Mutating a minibinder against a Bradyrhizobium acetyltransferase

The starting design is a 66-residue minibinder that lays its strands against a helix and neighbouring strands of a Bradyrhizobium acetyltransferase. All structures and outcomes here are computed, and none is measured.

Target sequence: MVTTREVSLDDAGTVTKMVAALLAELRAGHTQPVLDEQLVADLLAMNERVSGFLAFSEECPVGIIMLSESAALFARGTYGIITELYVVPDQRSSGVAMRLIRAAVGLGTTKGWGQLEVGAPNQPMWSRSPNSALYLKAGFAEIGPRLKLPLHDLASRRAQACPPAPSQLDPRRRRAHRGSVPNSSAAKFA

Starting design: MKTEMTPEEVAKYLRENNMVRESLEESTEDYVPFLFRNKDAPDGSKVLIKIVFDDDGEMTPYLAKL

Modelled complex:
């Protein structure tokens, strides 16, 4: 029997392990950033902006959804963003991800969110991914691509002073350094 | 005693009554619970919002005063 409950500060260790596993899968075979448990605790302490749910099977953590609250004029108020969604490999295709999404929808309802967003991978990969089928079943609709500008490199770009043509729009550079964009790996929660 | 609400009515009720979310009970297959109390009356009555999803994925919030 799968249950869900909201993440608290006491969950920082479990959150770190679950998110690190997700990031390792997204980076398959590449070096990945270290995810520090103190950093996780600091983010969890932002109670108004950061929320999440853990899923459990027989008291064992089997999945996580992390959420960020934003505010925007286009949303006429506040709205939610799914920043991470992960299910351990042996619990995939058992409804855990949908249970986590439903918990997030419920939270957004109590907070008055006008919408819930999630970042999708590149369009060709998105349309063929089992992850897209899950989000579409939950009622999500595509709204377009996301773009990233790494701010720590901005001074280096100006020093080069010669902006090249379209090659700077490489879709692979859309990966978020903040870990806010879910990967479309089917083995993660479909 | 529980009352069916719309999502908009839930958000309005919680805002107008100055409600603060507390630690959640675990969800079941049938619903996702959210526990609230009045911010200014910590010993006062609590409110449980249950979010129920049907087979088609449509949600219905319910409010129960505790």
């Amino acid at each position: 029997m799968v249950t869900t409950r909201e993440v608290s500060l006491d969950d920082a260790g479990t959150v770190t392990k679950m998110v690190a596993a997700l990031l390792a899968e997204l980076r398959a075979g590449h070096t990945q950033p270290v995810l520090d448990e103190q950093l996780v605790a600091d983010l969890l302490a932002m109670n108004e902006r950061v929320s999440g749910f853990l899923a459990f099977s027989e008291e064992c953590p089997v999945g996580i959804i992390m959420l960020s609250e934003s505010a925007a004029l286009f949303a006429r108020g506040t709205y939610g963003i799914i920043t991470e969604l992960y299910v351990v490999p042996d619990q995939r295709s058992s409804g855990v991800a949908m249970r986590l999404i439903r918990a997030a929808v419920g939270l957004g309802t109590t907070k008055g969110w006008g919408q819930l967003e999630v970042g999708a991978p590149n369009q060709p990969m998105w349309s063929r991914s089992p992850n897209s089928a899950l989000y579409l079943k939950a009622g999500f609709a595509e709204i377009g691509p996301r773009l990233k500008l790494p701010l720590h490199d901005l001074a280096s770009r100006r020093a080069q002073a010669c902006p090249p043509a379209p090659s700077q729009l490489d879709p692979r550079r859309r990966r978020a350094h903040r870990g806010s964009v879910p990967n479309s790996s089917a083995a993660k929660f479909a | 005693m529980k009352t069916e609400m719309t999502p908009e009515e839930v958000a309005k009720y919680l805002r107008e009554n100055n409600m603060v979310r507390e630690s959640l009970e675990e969800s079941t297959e049938d619903y996702v619970p959210f526990l609230f109390r009045n911010k200014d009356a910590p010993d006062g009555s609590k409110v449980l919002i249950k979010i129920v999803f049907d087979d088609d994925g449509e949600m219905t919030p319910y409010l129960a005063k505790l």

The binder's Leu14, Val32, Phe34, Phe36, Ile51, Phe53 and Met59 form a nonpolar face along the target helix from Arg102 to Thr110. Beside it, binder Ser27 hydrogen-bonds with target Thr4 and Arg99, and binder Arg21 forms a salt bridge with target Glu6. Each step mutates the incumbent, the best binder design so far, and is compared with it.

1. Q: Would ordering I49E give me a better binder than I have now? A: No, it is predicted to be far worse. Binder Ile49, in the third strand, only grazes target Thr110, yet with glutamate there no reliable pose emerges. So slight a contact hardly explains this; the charge may disturb the binder's own packing. The starting design remains the incumbent.

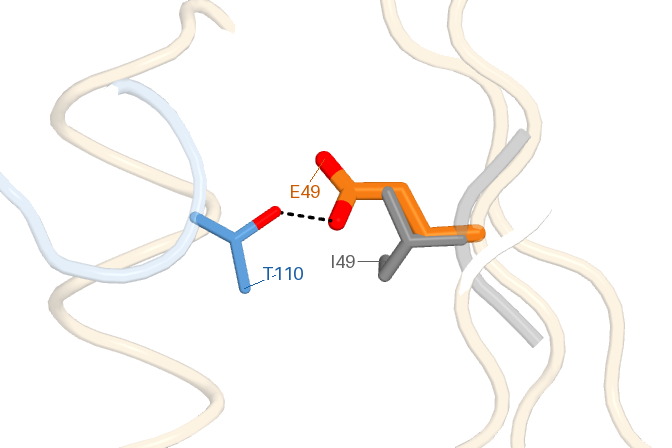
I49E near target Thr110, with the old side chain gray, the new one orange and target residues blue. Only one of the repeated predictions is pictured each time, with dashes for its possible hydrogen bonds; a bond that most other predictions lack is treated as absent in the text.

2. Q: E26T: keep or toss? A: Keep; predicted binding improves. Binder Glu26, in the first strand, only brushes target Thr3, Thr4 and Arg5. Thr26 takes over from binder Ser27 in pairing with the backbone of target Thr4, and its backbone also hydrogen-bonds to target Arg99. Threonine favors extended strands, which may suit this pairing. E26T joins the incumbent.

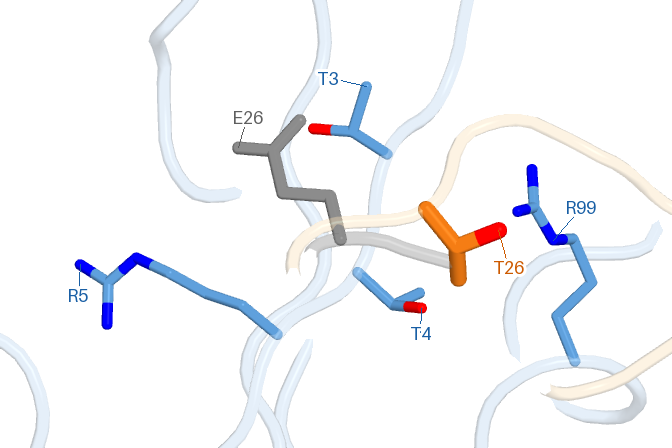
E26T with target Thr3, Thr4, Arg5 and Arg99.

3. Q: Does S27A strengthen binding to the target? A: No, modelled binding gets weaker. Binder Ser27 now rests against target Met1. Ala27 instead makes backbone hydrogen bonds with target Thr4 and Arg99, while binder Thr26 loses its Thr4 pairing. This shift may undo part of the previous gain, and Ser27 stays.

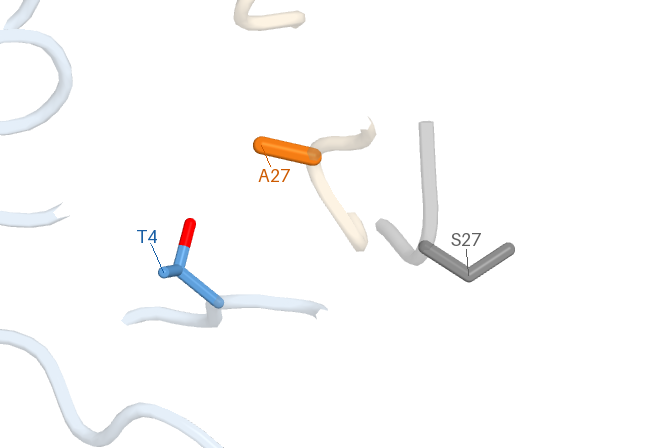
S27A near target Thr4, with the old binder laid onto the new pose.

4. Q: Does F53L impair binding? A: Yes, predicted binding is severely impaired. Binder Phe53, in the third strand, lies against target Arg102 and Val105, whereas leucine reaches only Arg102. The backbone pairing with target Thr4 also shifts again. The broad ring probably covers this part of the helix better, and it is retained.

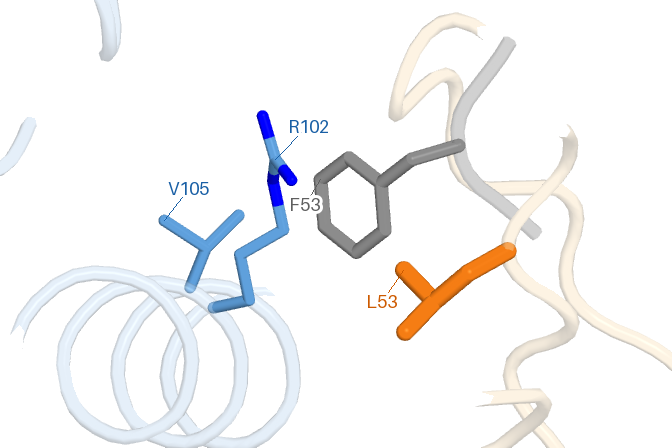
F53L with target Arg102 and Val105.

5. Q: Would dropping M59L from the panel mean missing a better binder? A: Yes, keep it; it is predicted to bind better. Binder Met59, in the fourth strand, presses against target Val105 and Thr109, which leucine only skims. The contacts do not explain the gain. M59L is carried forward with E26T.

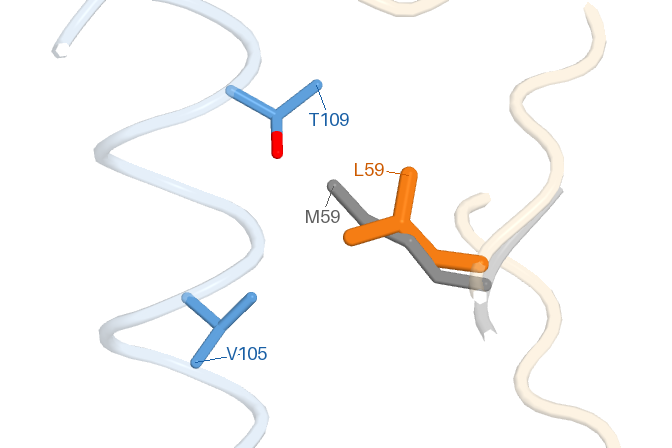
M59L with target Val105 and Thr109.

6. Q: Can I order S27A, P33I and D56E together without worrying about losing binding? A: Yes, binding is expected to improve. Binder position 27 trades target Met1 for Thr4. Position 33, in the second strand, has no lasting target contact before or after, and loop residue Glu56 newly brushes target Lys137 and Gly139. Binder Leu24 also settles against target Thr4 and Phe53, while binder Glu25 leaves target Thr3 and Arg5. No single mutation can take the credit, and S27A alone was unfavorable. All three enter the incumbent.

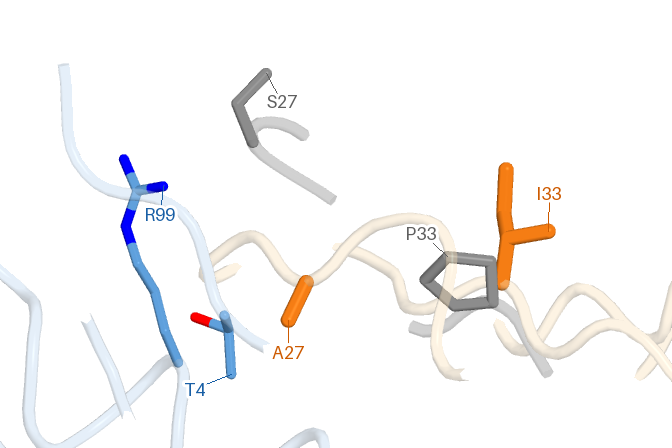
S27A and P33I with target Thr4 and Arg99, the old binder overlaid on the new pose.

7. Q: Would ordering A27P give me a better binder? A: No, the prediction is a far worse one. Binder Ala27 sits against target Thr4; proline gives that up and makes a backbone hydrogen bond to target Arg99. Proline restricts the backbone and lacks an amide hydrogen, so it probably distorts the first strand. Ala27 stays.

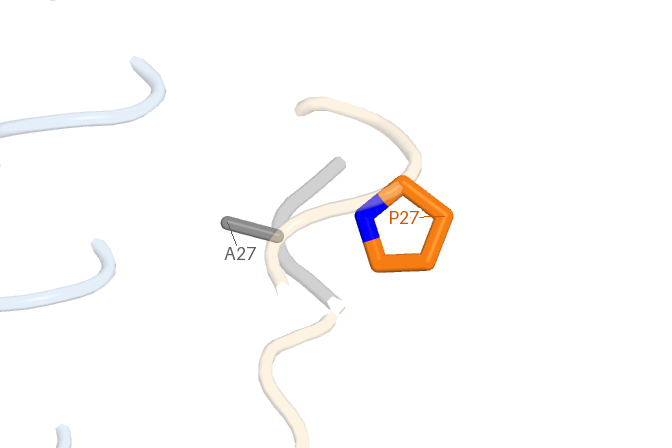
A27P, with the old binder overlaid on the new pose and no target residue close enough to draw.

8. Q: E56S: keep or toss? A: Either; computed binding is about the same. Binder Glu56 lightly touches target Lys137 and Gly139, and serine is similarly loose against these and target Ala138. This loop position seems not to need a charge. The incumbent keeps Glu56.

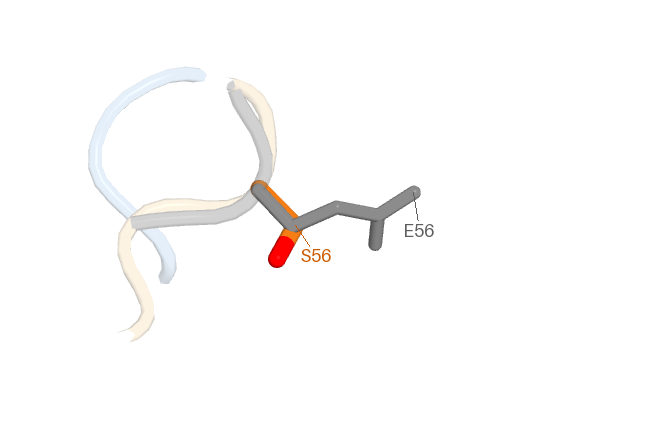
E56S, with no target residue close enough to draw.

9. Q: Do L24Q, E29W and I51S together strengthen binding? A: No, predicted binding gets much weaker. Binder position 24 loses target Thr4 and Phe53, and position 51 loses target Gly106 and Thr109. In the binder's loop, Glu29 lies against target Gly95 and Met98 with a backbone hydrogen bond to Arg102; the Trp29 backbone bonds to target Arg99 instead. Lost nonpolar packing is a plausible cause, but the effects cannot be separated. None is kept.

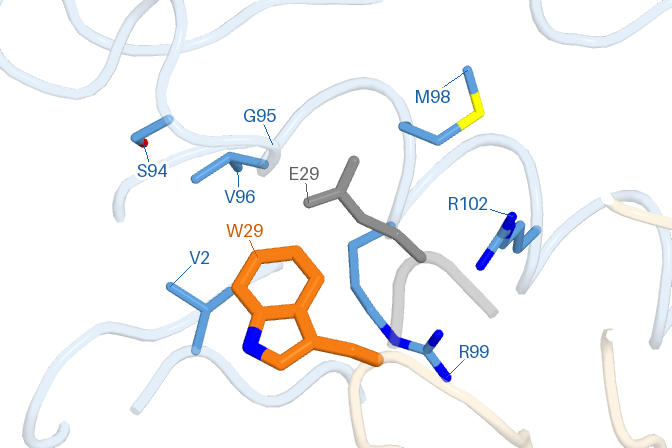
E29W with nearby target residues, including Gly95, Met98, Arg99 and Arg102.

10. Q: Does F34Y impair binding? A: No, modelled binding is left intact. Binder Phe34, in the second strand, nestles against target Phe53, Gly106 and Leu107. Tyrosine preserves this and adds a hydrogen bond to the backbone of target Ala103, which perhaps only repays the cost of taking its hydroxyl out of water. Phe34 stays.

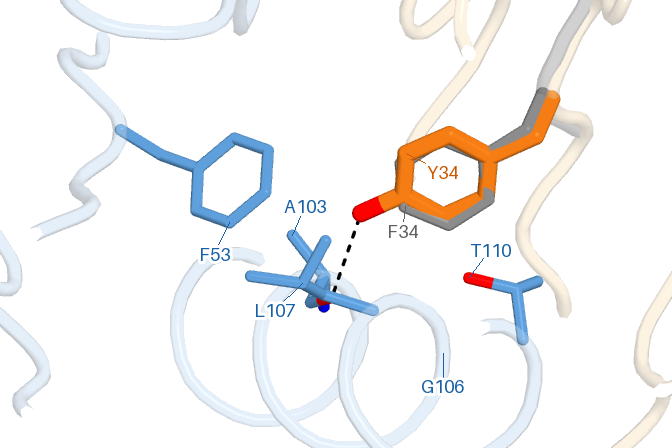
F34Y with target Phe53, Ala103, Gly106, Leu107 and Thr110.

11. Q: Would dropping F53E from the panel mean missing a better binder? A: No, drop it; predicted binding declines sharply. Binder Glu53 still lies along target Arg102 and adds a salt bridge to it, but loses the ring's contact with target Val105. Leucine lost the same contact, which suggests that covering this nonpolar patch matters more than pairing charges.

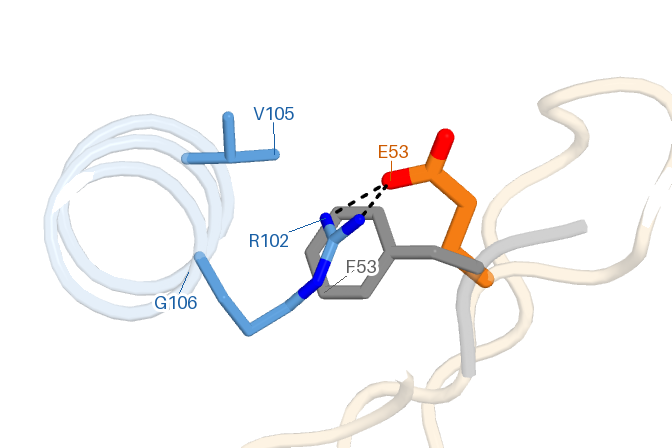
F53E with target Arg102, Val105 and Gly106.

12. Q: Can I order L59T without worrying about losing binding? A: Yes, binding is expected to hold steady. Like leucine, binder Thr59 only skims target Val105 and Thr109. Since methionine packed more closely yet fared worse than leucine, close packing seems unnecessary here. The incumbent keeps Leu59.

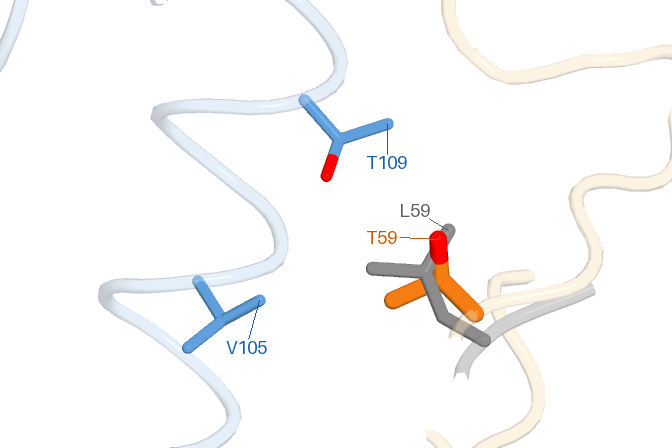
L59T with target Val105 and Thr109.

13. Q: Would ordering F34E give me a better binder? A: No, it is computed to be worse. Binder Glu34 contacts target Thr110 and hydrogen-bonds to it and to the backbone of target Leu107, but the ring's packing against target Phe53, Gly106 and Leu107 is gone. Given that tyrosine is tolerated, the likely trouble is losing the ring and placing a charge on a nonpolar surface. Phe34 stays.

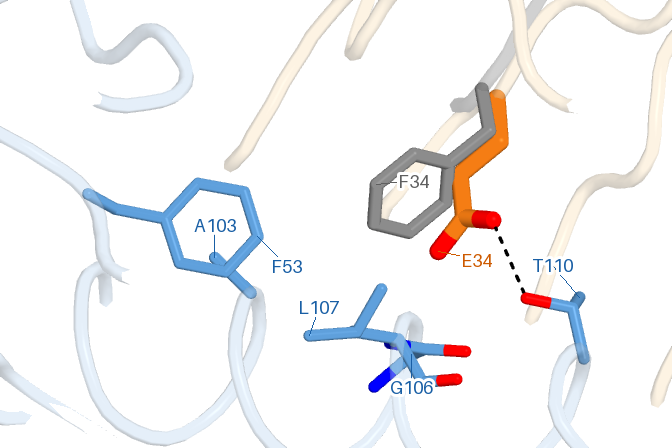
F34E with target Phe53, Ala103, Gly106, Leu107 and Thr110.

14. Q: V32I: keep or toss? A: Toss; predicted binding worsens. Binder Val32, in the second strand, rests on target Arg102, and isoleucine also reaches target Gly106. Added contact does not explain a loss, though the larger side chain may crowd a snug fit against the helix.

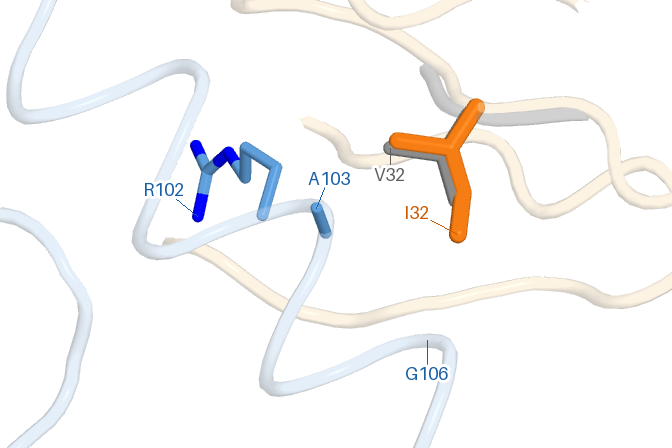
V32I with target Arg102, Ala103 and Gly106.

15. Q: Does E29Y strengthen binding? A: No, modelled binding weakens. Binder Tyr29 retains the contact with target Met98 and the backbone hydrogen bond to target Arg102, but leaves target Gly95. That contact also vanished harmlessly in step 12, so the cause may instead be added bulk, or lost negative charge near the target's arginines. Glu29 stays.

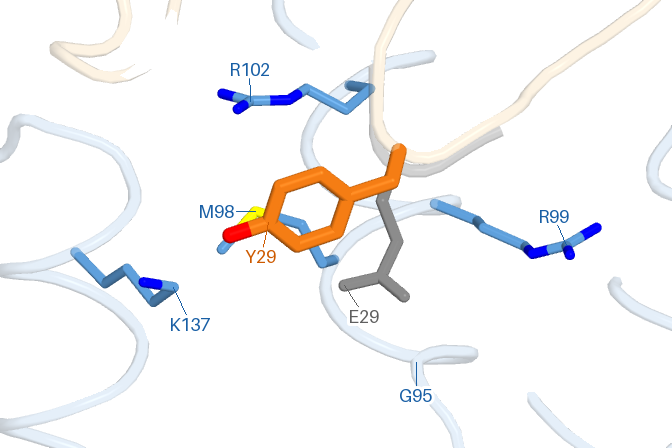
E29Y with target Gly95, Met98, Arg99, Arg102 and Lys137.

16. Q: Does L24W impair binding? A: Yes, predicted binding is badly impaired. Binder Leu24, in the first strand, fits against target Thr4 and Phe53. Tryptophan keeps the latter but trades Thr4 for target Arg5 and Glu6, and binder Ala27, Glu29 and Val32 all lose packing. The bulky ring probably nudges this edge of the binder out of place. Leu24 stays.

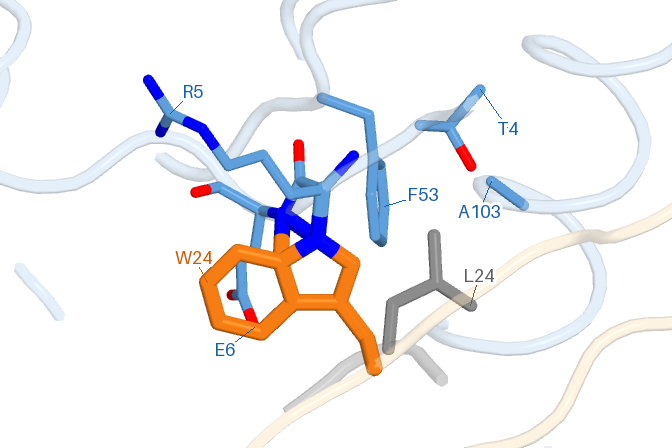
L24W with target Thr4, Arg5, Glu6, Phe53 and Ala103.

17. Q: Would dropping R21Q from the panel mean missing a better binder? A: No, drop it; computed binding declines. Binder Arg21, in the first strand, forms a salt bridge with target Glu6 and leans on target Leu107. Glutamine manages only a hydrogen bond to Glu6, so arginine's charge, its reach or both probably matter.

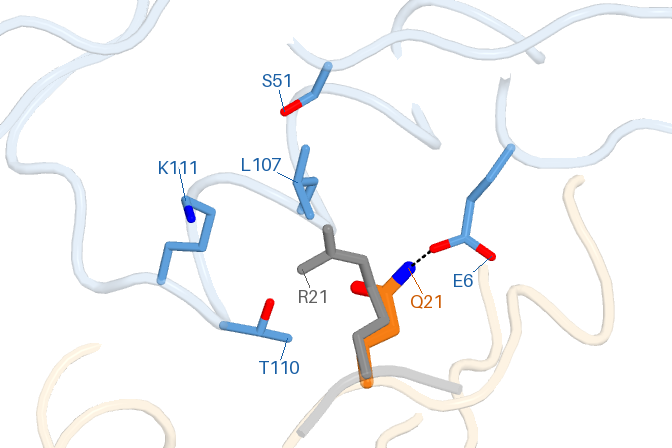
R21Q with target Glu6, Ser51, Leu107, Thr110 and Lys111.

18. Q: Can I order L24E without worrying about losing binding? A: No, binding is expected to drop steeply. Binder Glu24 gives up target Thr4 and Phe53 and finds no lasting partner, while binder Ala27, Glu29 and Val32 again lose packing. Together with tryptophan's result, this suggests a site suited to a medium-sized nonpolar side chain. Leu24 stays.

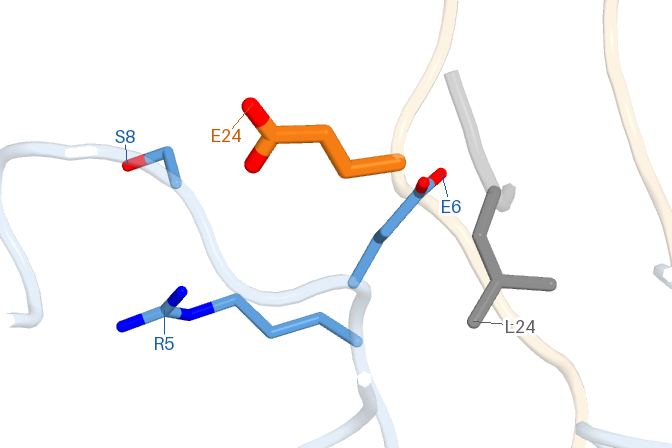
L24E with target Arg5, Glu6 and Ser8, the old binder overlaid on the new pose.

The best design overall is the incumbent from step 6, carrying E26T, S27A, P33I, D56E and M59L. It is predicted to bind far better than the start, and its interface is modelled with confidence.

Final design: MKTEMTPEEVAKYLRENNMVRESLETATEDYVIFLFRNKDAPDGSKVLIKIVFDDEGELTPYLAKL

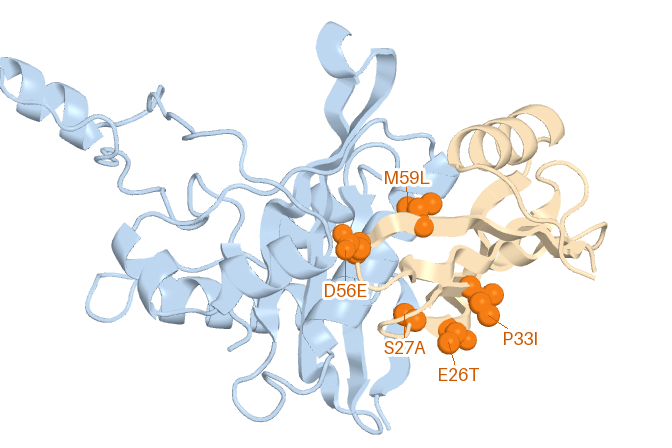
The final complex, with the target pale blue, the binder pale orange and side chains that differ from the start as orange spheres.

For this target, the predictions favor a nonpolar binder face with aromatic rings at positions 34 and 53. Phenylalanine or tyrosine at 34 covers target Phe53, Gly106 and Leu107, while phenylalanine at binder position 53 spans target Arg102 and Val105. Size matters too: leucine is favored at 24, against target Thr4 and Phe53, and valine over isoleucine at 32. Binder Leu14, Phe36 and Ile51 complete the face, though none is tested alone.

Around that face, the predictions favor binder Arg21 opposite target Glu6, glutamate at 29, threonine over glutamate at 26, and a side chain shorter than methionine at 59. Binder position 56 accepts glutamate or serine. They argue against glutamate at binder positions 24, 34, 49 and 53, proline at 27, tryptophan at 24 and tyrosine at 29. In these models, a new hydrogen bond or salt bridge does not make up for losing a well-seated ring.